# Side-chain swaps in a minibinder against a Polypteridae lectin-like protein

The target is a lectin-like protein from Polypteridae, possibly a single domain of it.

Target sequence: MATTLGLLLAAFIISTVTDVSYGLDSCEPGWVSYSNKCYQYFPMRKAWIDAELYCISLGGNLASVHSSIANQFITSLIRSRDSSGPSSWLGGSNCVRTSSWLWTDGSQWDFTNWNPFEPNNVGGNEKCFNTNFMVQGGWNDIDCSNQYPFVCMKNKPLKPWSGEERSHERH

Starting binder sequence: DDEEDDKYLKDNYQVIKDFLKDGEPSEDEKEVIRTILKNIFEDEKLKEKFIEMAKDSKSVMSMVEEVLKNQ

Predicted complex (target, then binder):
Amino acid sequence: MATTLGLLLAAFIISTVTDVSYGLDSCEPGWVSYSNKCYQYFPMRKAWIDAELYCISLGGNLASVHSSIANQFITSLIRSRDSSGPSSWLGGSNCVRTSSWLWTDGSQWDFTNWNPFEPNNVGGNEKCFNTNFMVQGGWNDIDCSNQYPFVCMKNKPLKPWSGEERSHERH
Amino acid sequence: DDEEDDKYLKDNYQVIKDFLKDGEPSEDEKEVIRTILKNIFEDEKLKEKFIEMAKDSKSVMSMVEEVLKNQ
């Protein structure tokens, strides 16, 4: 009886230690963990929809931003990969209806950092936005067909990241 | 101005603290922290204000010292 209880407790302890020891909040290599999400900057230039589809193929969306602190993180992420801080796509669009901005990830549109007098919809065809337009962290609406680098965001993995999985994912 | 500088520094300090709160950051996360610090340190006034803001945080000051050593 005592031996059976000891084995059950040991199995429980081993299971919990394994879960704790391997970075439940870790993102895969190349992705930056921030605010319970994983982010990556991609330097290849794509039209907004192609950038979104690329993020979707990775299990995510173009990034959404919900605070000035998160906006500063995004600005710094871009600069950490390209020190020029190039203008980059994020996940906002009003292409369905001009009065309604939406994030592709379905989160609430509850924060903006538009440059002065933006969005101005120049030419009636500016339905997407980029960040780092003219000033770092500043947003500008622009034609979705322009090609920019971009930031993807995805949820952290449901399972802990492990060294064996990381080595097998590389080709 | 001073209000904009203080907001900028506070937001960046919070980003760094967010990276450091859950244990050792990954190398990718550290590169973002280093970028934040290098950008702040390009302006001597902002550098002095940031170090004063962060002086009591051992983890943040460890990253500050790493950046300063490699400049």
């Amino acid at each position: 009886m005592a031996t059976t209880l000891g084995l059950l407790l040991a199995a429980f302890i081993i299971s919990t230690v394994t879960d704790v020891s391997y970075g439940l909040d870790s993102c895969e290599p190349g992705w930056v963990s921030y605010s319970n999400k994983c982010y990556q900057y991609f330097p290849m230039r794509k039209a907004w929809i192609d950038a979104e589809l690329y993020c979707i193929s990775l299990g995510g969306n173009l990034a959404s931003v919900h605070s000035s602190i998160a906006n500063q993180f995004i600005t710094s992420l871009i600069r950490s990969r390209d020190s020029s801080g190039p203008s980059s796509w994020l996940g906002g669009s009003n292409c369905v209806r001009t009065s309604s901005w939406l994030w592709t990830d379905g989160s609430q549109w509850d924060f903006t950092n538009w440059n002065p007098f933006e969005p101005n919809n120049v030419g009636g065809n500016e339905k997407c936005f980029n960040t780092n337009f003219m000033v770092q962290g500043g947003w500008n609406d622009i034609d979705c067909s322009n090609q920019y680098p971009f930031v993807c965001m995805k949820n952290k993995p449901l399972k802990p990241w492990s060294g064996e999985e990381r080595s097998h994912e590389r080709h | 101005d001073d209000e904009e500088d203080d907001k900028y520094l506070k937001d960046n300090y919070q980003v760094i603290k967010d990276f450091l709160k859950d244990g050792e950051p990954s190398e990718d996360e550290k590169e973002v922290i280093r970028t934040i610090l290098k950008n702040i340190f390009e302006d001597e006034k902002l550098k002095e204000k940031f170090i004063e803001m962060a002086k009591d945080s051992k983890s943040v000051m460890s990253m500050v010292e790493e950046v300063l050593k490699n400049q």

All structures and binding changes described here are computed predictions, not measurements.

## Trial 1. Q14->E/F19->L

Both swaps fall in the binder's first helix, where Q14 rests against target I69 and F19 lies across target V32, Y34 and F73. Modelling Q14->E/F19->L suggests much poorer binding than for the starting design, which is the first incumbent (the best design so far).

The variant cannot be placed reliably on the target. Leucine may cover the hydrophobic patch less fully than a phenyl ring, and glutamate brings a charge next to I69, but the two effects cannot be separated.

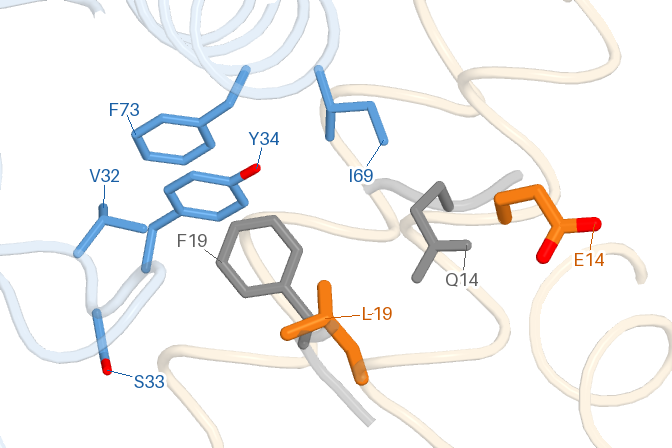
Q14->E/F19->L near target V32, Y34, I69 and F73, with old side chains in gray, new ones in orange and target residues in blue. Only one of the repeated predictions is pictured each time, with dashes for its possible hydrogen bonds; a bond that most other predictions lack is treated as absent in the text.

## Trial 2. K7->R/V32->A

Binder K7, in the first helix, only grazes target S68, while binder V32, in the second, sits against target V32, S76 and L77. Against the target, the K7->R/V32->A variant is predicted to perform far worse than the incumbent.

No dependable binding mode emerges. Alanine lacks two of valine's methyl groups and could leave a gap in a largely nonpolar contact, although a contribution from the arginine is not excluded.

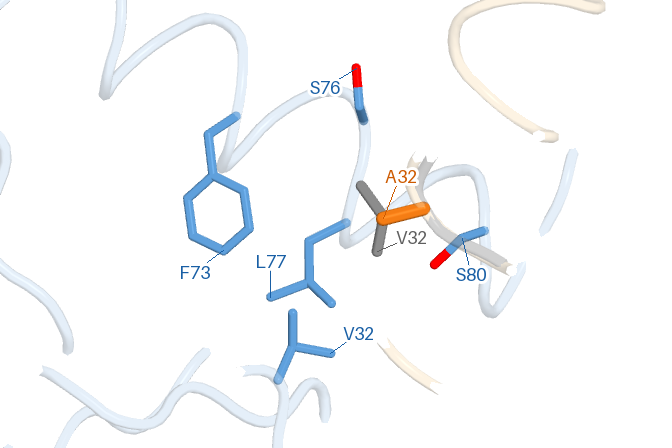
V32->A, laid onto the earlier design's pose, near target V32, S76 and L77.

## Trial 3. D11->S/E29->R

Binder D11, in the first helix, hydrogen-bonds to target S68 and also touches I69 and Q72. Binder E29, in the second, skims target V32 and S33. The computed verdict on this pair is destabilizing for binding.

Binder S11 keeps I69 and Q72 but loses S68. Binder R29 gains a salt bridge to target D25 and hydrogen bonds to the side chain and backbone of S33, while binder D18 loses its contact and hydrogen bond with target Y34. The losses along the first helix may outweigh the arginine's gains, and the incumbent stays.

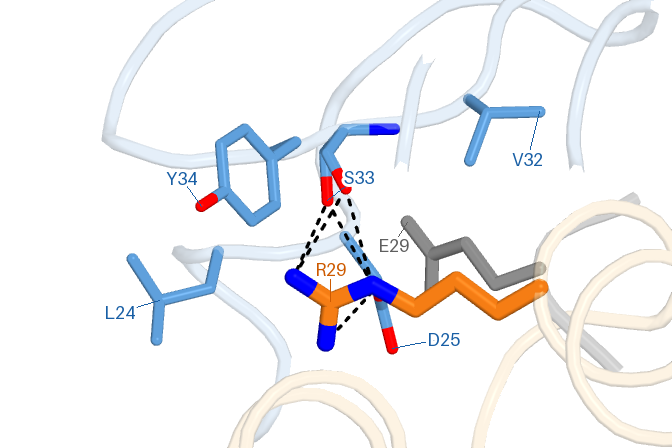
E29->R near target D25, V32 and S33.

## Trial 4. V32->L

This swap adds one carbon to binder V32, which meets target V32, S76 and L77. Evaluating V32->L points to much weaker predicted binding.

The variant has no well-defined position on the target. Leucine is also hydrophobic, but it is longer and branches farther from the backbone. Together with the alanine variant, this suggests a site that selects for shape as well as nonpolar character.

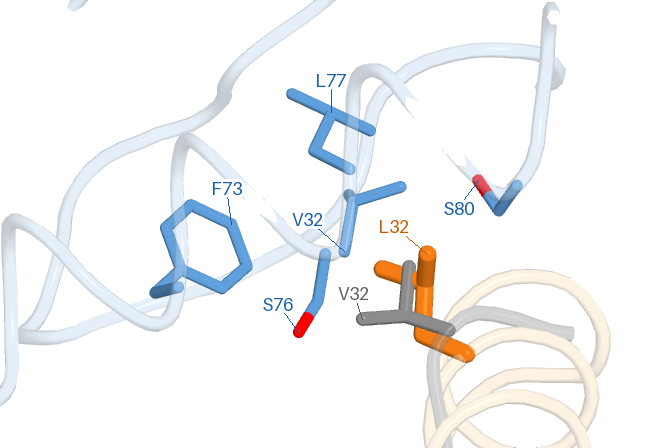
V32->L, with target V32, F73, S76, L77 and S80 drawn.

## Trial 5. F19->W

Binder F19, the ring lying on target V32, Y34 and F73, becomes tryptophan. In the prediction, the F19->W variant performs far worse than the incumbent.

Its placement on the target is uncertain. The indole stays aromatic but is probably too wide for the space that phenylalanine fills. Since the leucine-containing variant also fares poorly, a close match to the phenyl ring may be needed.

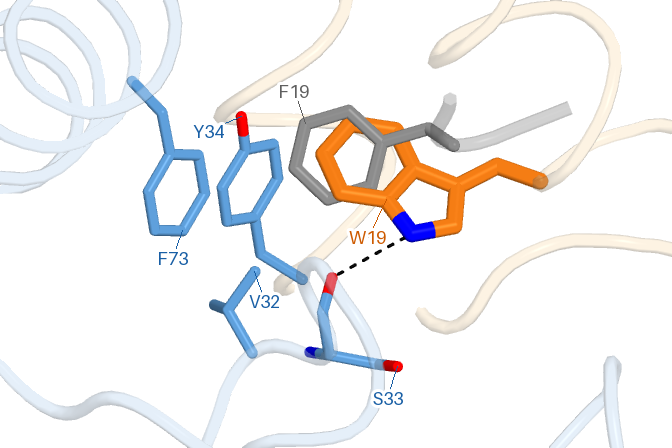
F19->W beside target V32, Y34 and F73.

## Trial 6. Q14->H

Binder Q14, whose only partner is target I69, is exchanged for histidine. The change is predicted to be strongly destabilizing for binding.

Binder H14 still touches I69, but the binder shifts on the target. A rigid ring may settle against I69 less easily than a flexible, neutral glutamine, although this one contact does not explain so large a loss.

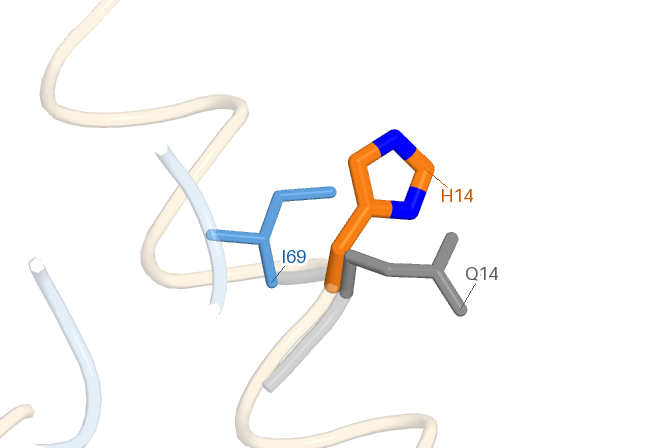
Q14->H next to target I69.

## Trial 7. E29->Y

Binder E29, in light contact with the target strand at V32 and S33, becomes tyrosine. Modelling E29->Y suggests much poorer binding to the target.

The variant yields no trustworthy arrangement of the complex. A bulky, stiff ring may be hard to accommodate beside this strand, so a position with little contact is not necessarily free to vary.

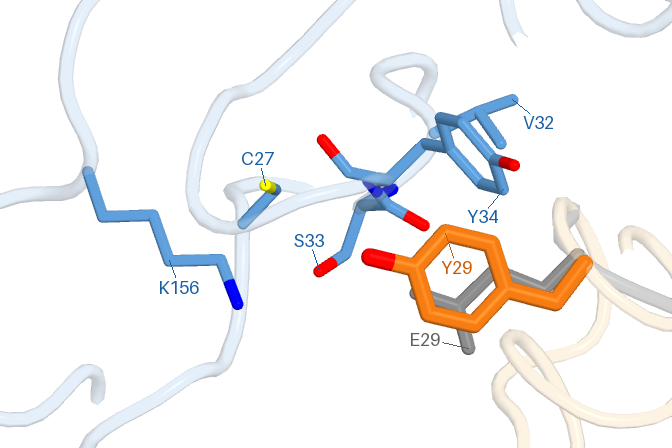
E29->Y, laid onto the earlier design's pose, near target V32, S33 and Y34.

## Trial 8. E29->Q/N39->Q

Both swaps lie in the binder's second helix. Binder E29 brushes target V32 and S33, and binder N39 lies against target R79 and hydrogen-bonds to it. Against the target, the E29->Q/N39->Q variant is predicted to perform better than the incumbent, and it takes that place.

Binder Q29 forms a hydrogen bond to the backbone of target S33, and Q39 keeps both interactions with R79. Unlike glutamate, an amide can donate a hydrogen bond, and it carries no charge toward nearby target D25. This is a plausible source of the gain, but neither swap is tested alone. Both are carried forward.

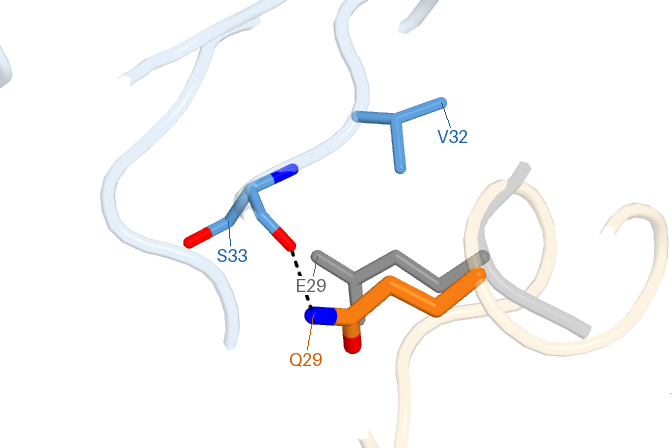
E29->Q beside target V32 and S33.

## Trial 9. N12->D

Binder N12, in the first helix, touches target Q72 and hydrogen-bonds to it. The computed verdict on N12->D is roughly neutral for binding, so the incumbent is kept.

Binder D12 preserves both interactions, probably because aspartate has nearly the shape of asparagine and can accept a hydrogen bond from glutamine. The incumbent's hydrogen bond from binder K7 to target S68 disappears at little apparent cost.

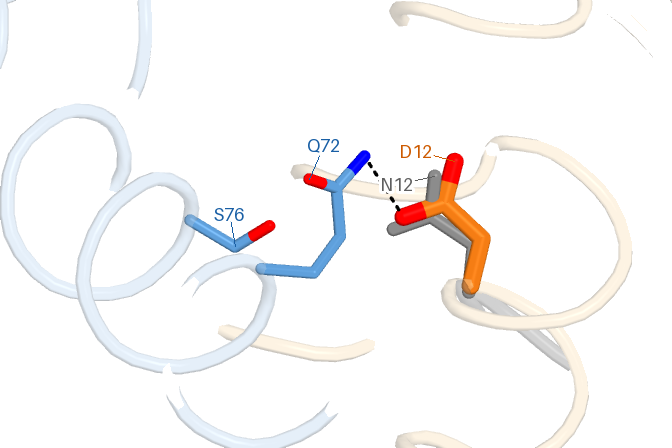
N12->D near target Q72 and S76.

## Trial 10. V32->E

Glutamate replaces binder V32 at its contact with target V32, S76 and L77. Evaluating V32->E points to far weaker predicted binding.

The complex no longer has a credible geometry. A carboxylate here would probably shed water with no positive partner among those three residues. It also departs from valine's compact shape, as alanine and leucine do.

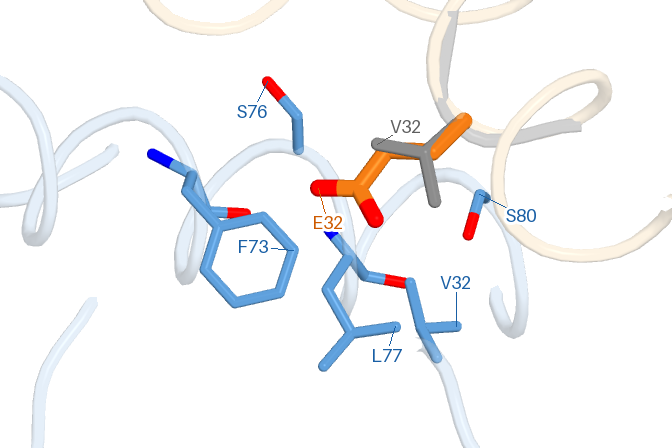
V32->E, laid onto the earlier design's pose, near target V32, S76 and L77.

## Trial 11. V15->Y

Binder V15, in the first helix, nestles against target I69 and F73. The V15->Y variant is predicted to perform far worse than the incumbent.

No reliable placement is found. Valine appears to fit closely against these two hydrophobic side chains, and the much larger tyrosine would probably hold the helix away from them.

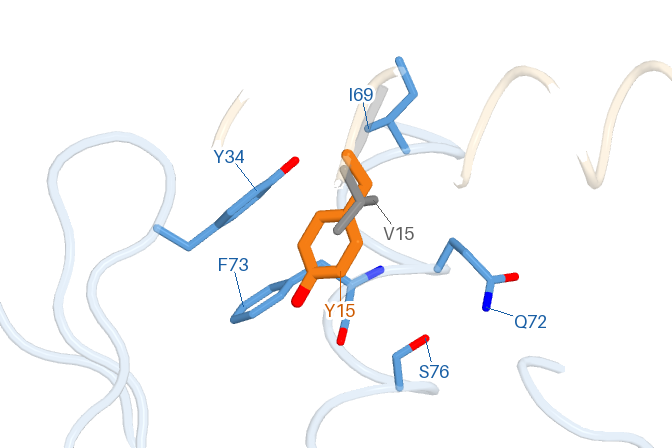
V15->Y, laid onto the earlier design's pose, near target I69, Q72 and F73.

## Trial 12. D11->N

Binder D11, which hydrogen-bonds to target S68 and contacts I69 and Q72, is converted to its amide. The change is predicted to be about neutral for binding and is not retained.

Binder N11 stays against I69 and Q72, but both it and binder K7 lose their hydrogen bonds to S68, while binder V15 gains contact with target Q72. The S68 bonds therefore seem dispensable, or are offset by the new contact. Their loss is unlikely to be the whole explanation for trial 3.

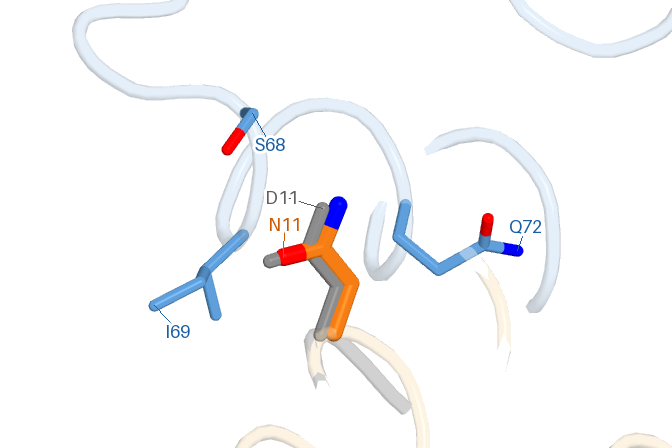
D11->N beside target S68, I69 and Q72.

## Trial 13. N12->F

Phenylalanine takes the place of binder N12, a hydrogen-bonding partner of target Q72. Modelling N12->F suggests much poorer binding to the target.

The binder's position becomes unresolved. The ring adds bulk and cannot make the hydrogen bond that asparagine and aspartate both provide, so this site seems to favor a small polar residue.

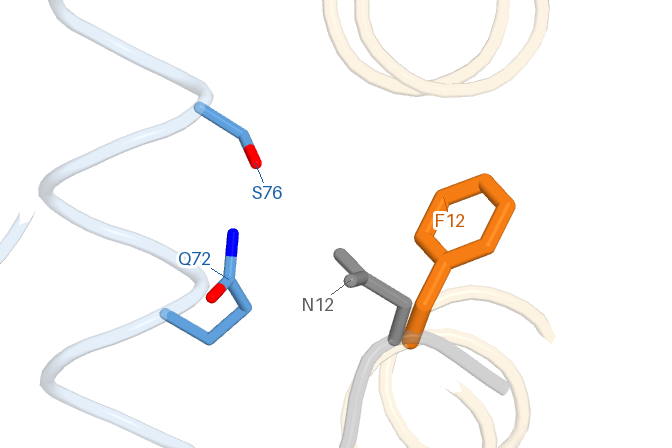
N12->F, laid onto the earlier design's pose, near target Q72 and S76.

## Trial 14. Y8->D/N12->K

Both first-helix residues face target Q72: in the incumbent, binder Y8 makes only slight contact with it and binder N12 hydrogen-bonds to it. Against the target, the Y8->D/N12->K variant is predicted to perform far worse than the incumbent.

Binder D8 gains a hydrogen bond to Q72, while K12 keeps the contact but loses the bond. Binder Q39 also loses its hydrogen bond to target R79. A long lysine may suit position 12 poorly, with the new bond unable to compensate, though removal of the tyrosine could matter too.

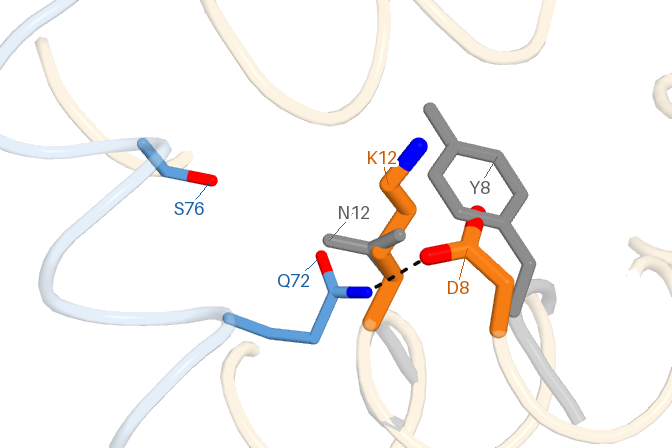
Y8->D/N12->K near target Q72 and S76.

## Trial 15. Q29->N

This swap shortens binder Q29, which hydrogen-bonds to the backbone of target S33, by one methylene. The computed verdict is essentially neutral for binding, and glutamine stays.

Binder N29 makes the same backbone hydrogen bond. The amide group appears to matter more here than the exact length of the side chain.

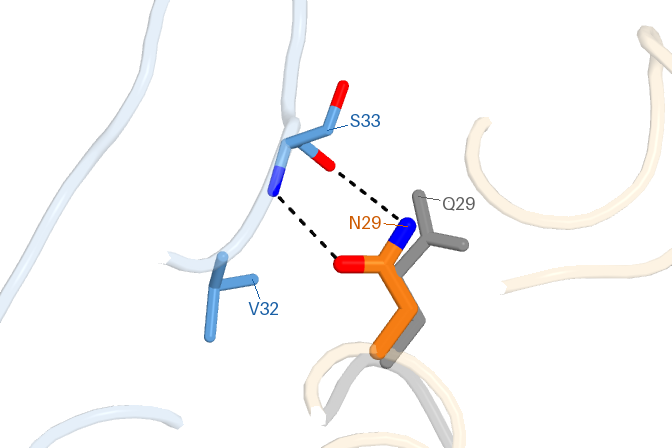
Q29->N beside target V32 and S33.

## Trial 16. S26->Q/Q29->D

Binder S26 lies in a loop and has no persistent target contact, while binder Q29 bonds to the backbone of target S33. Evaluating S26->Q/Q29->D points to much weaker predicted binding.

The variant does not settle into a convincing pose. Aspartate resembles the tolerated asparagine in size, but it lacks the donor group and restores a negative charge near target D25. The loop swap could also contribute by disturbing the start of the binder's second helix.

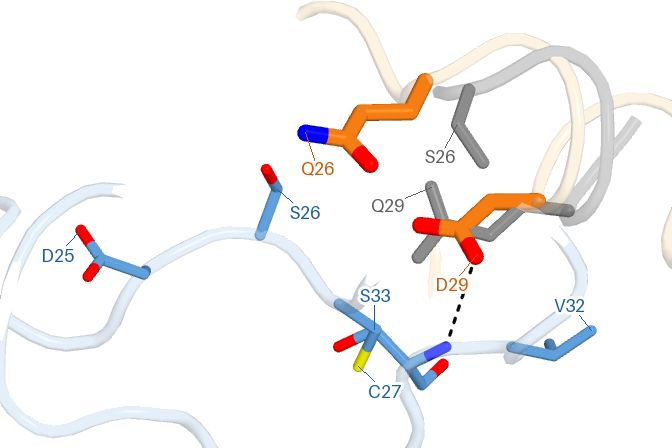
S26->Q/Q29->D near target D25, V32 and S33.

## Trial 17. D18->E

Binder D18, in the first helix, lies against target Y34 and hydrogen-bonds to it. The D18->E variant is predicted to perform better than the incumbent and replaces it.

Binder E18 still touches Y34, but its hydrogen bond now goes to the backbone of target S35. Binder V15 also gains contact with target Q72. The extra methylene probably lets the same charged group reach the backbone and may allow the helix to sit more closely.

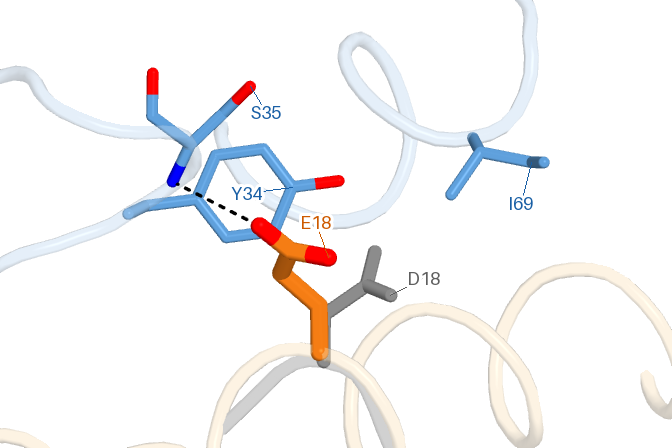
D18->E near target Y34 and S35.

## Final design and target preferences

The best design overall carries D18->E/E29->Q/N39->Q. Its interface is modelled with confidence, and its predicted binding is far better than that of the starting design.

Final binder sequence: DDEEDDKYLKDNYQVIKEFLKDGEPSEDQKEVIRTILKQIFEDEKLKEKFIEMAKDSKSVMSMVEEVLKNQ

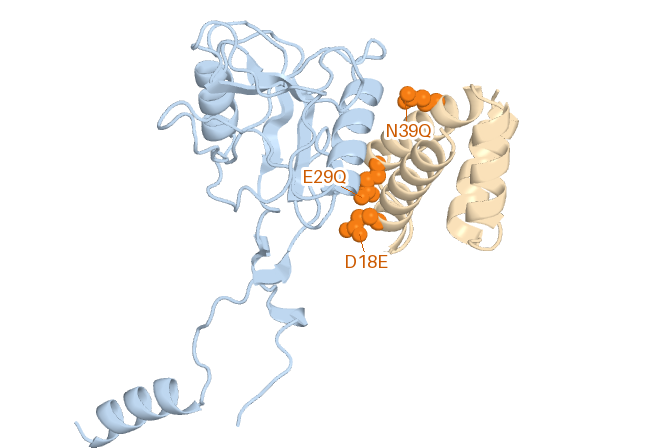
The final complex, with the target in pale blue, the binder in pale orange and the side chains that differ from the start as orange spheres.

The predictions favor a closely fitted hydrophobic center: binder V15 against target I69 and F73, binder F19 across target V32, Y34 and F73, and binder V32 against target V32, S76 and L77. Every variant that alters one of these three fares far worse, so the original shapes are preferred.

Around this center, the predictions favor polar side chains of suitable reach. On the binder, these are glutamate at 18 for the target S35 backbone, either amide at 29 for the S33 backbone, and asparagine or aspartate at 12 for Q72. Position 11 accepts the same two small residues, glutamine remains the choice at 14 beside target I69, and Q39 maintains the bond to target R79.

The modelled interface also includes binder D28, which forms a salt bridge with target R81 and a hydrogen bond to the G30 backbone, binder T35 against target R79 and S80, and binder I36 against target S76. None of these is varied, so their preferences are untested.

The predictions disfavor added bulk or charge in the hydrophobic center and new rings at binder positions 12, 14 and 29. With less certainty, because the evidence comes from paired swaps, they also disfavor alanine at 32, lysine at 12 and a charged residue at 29.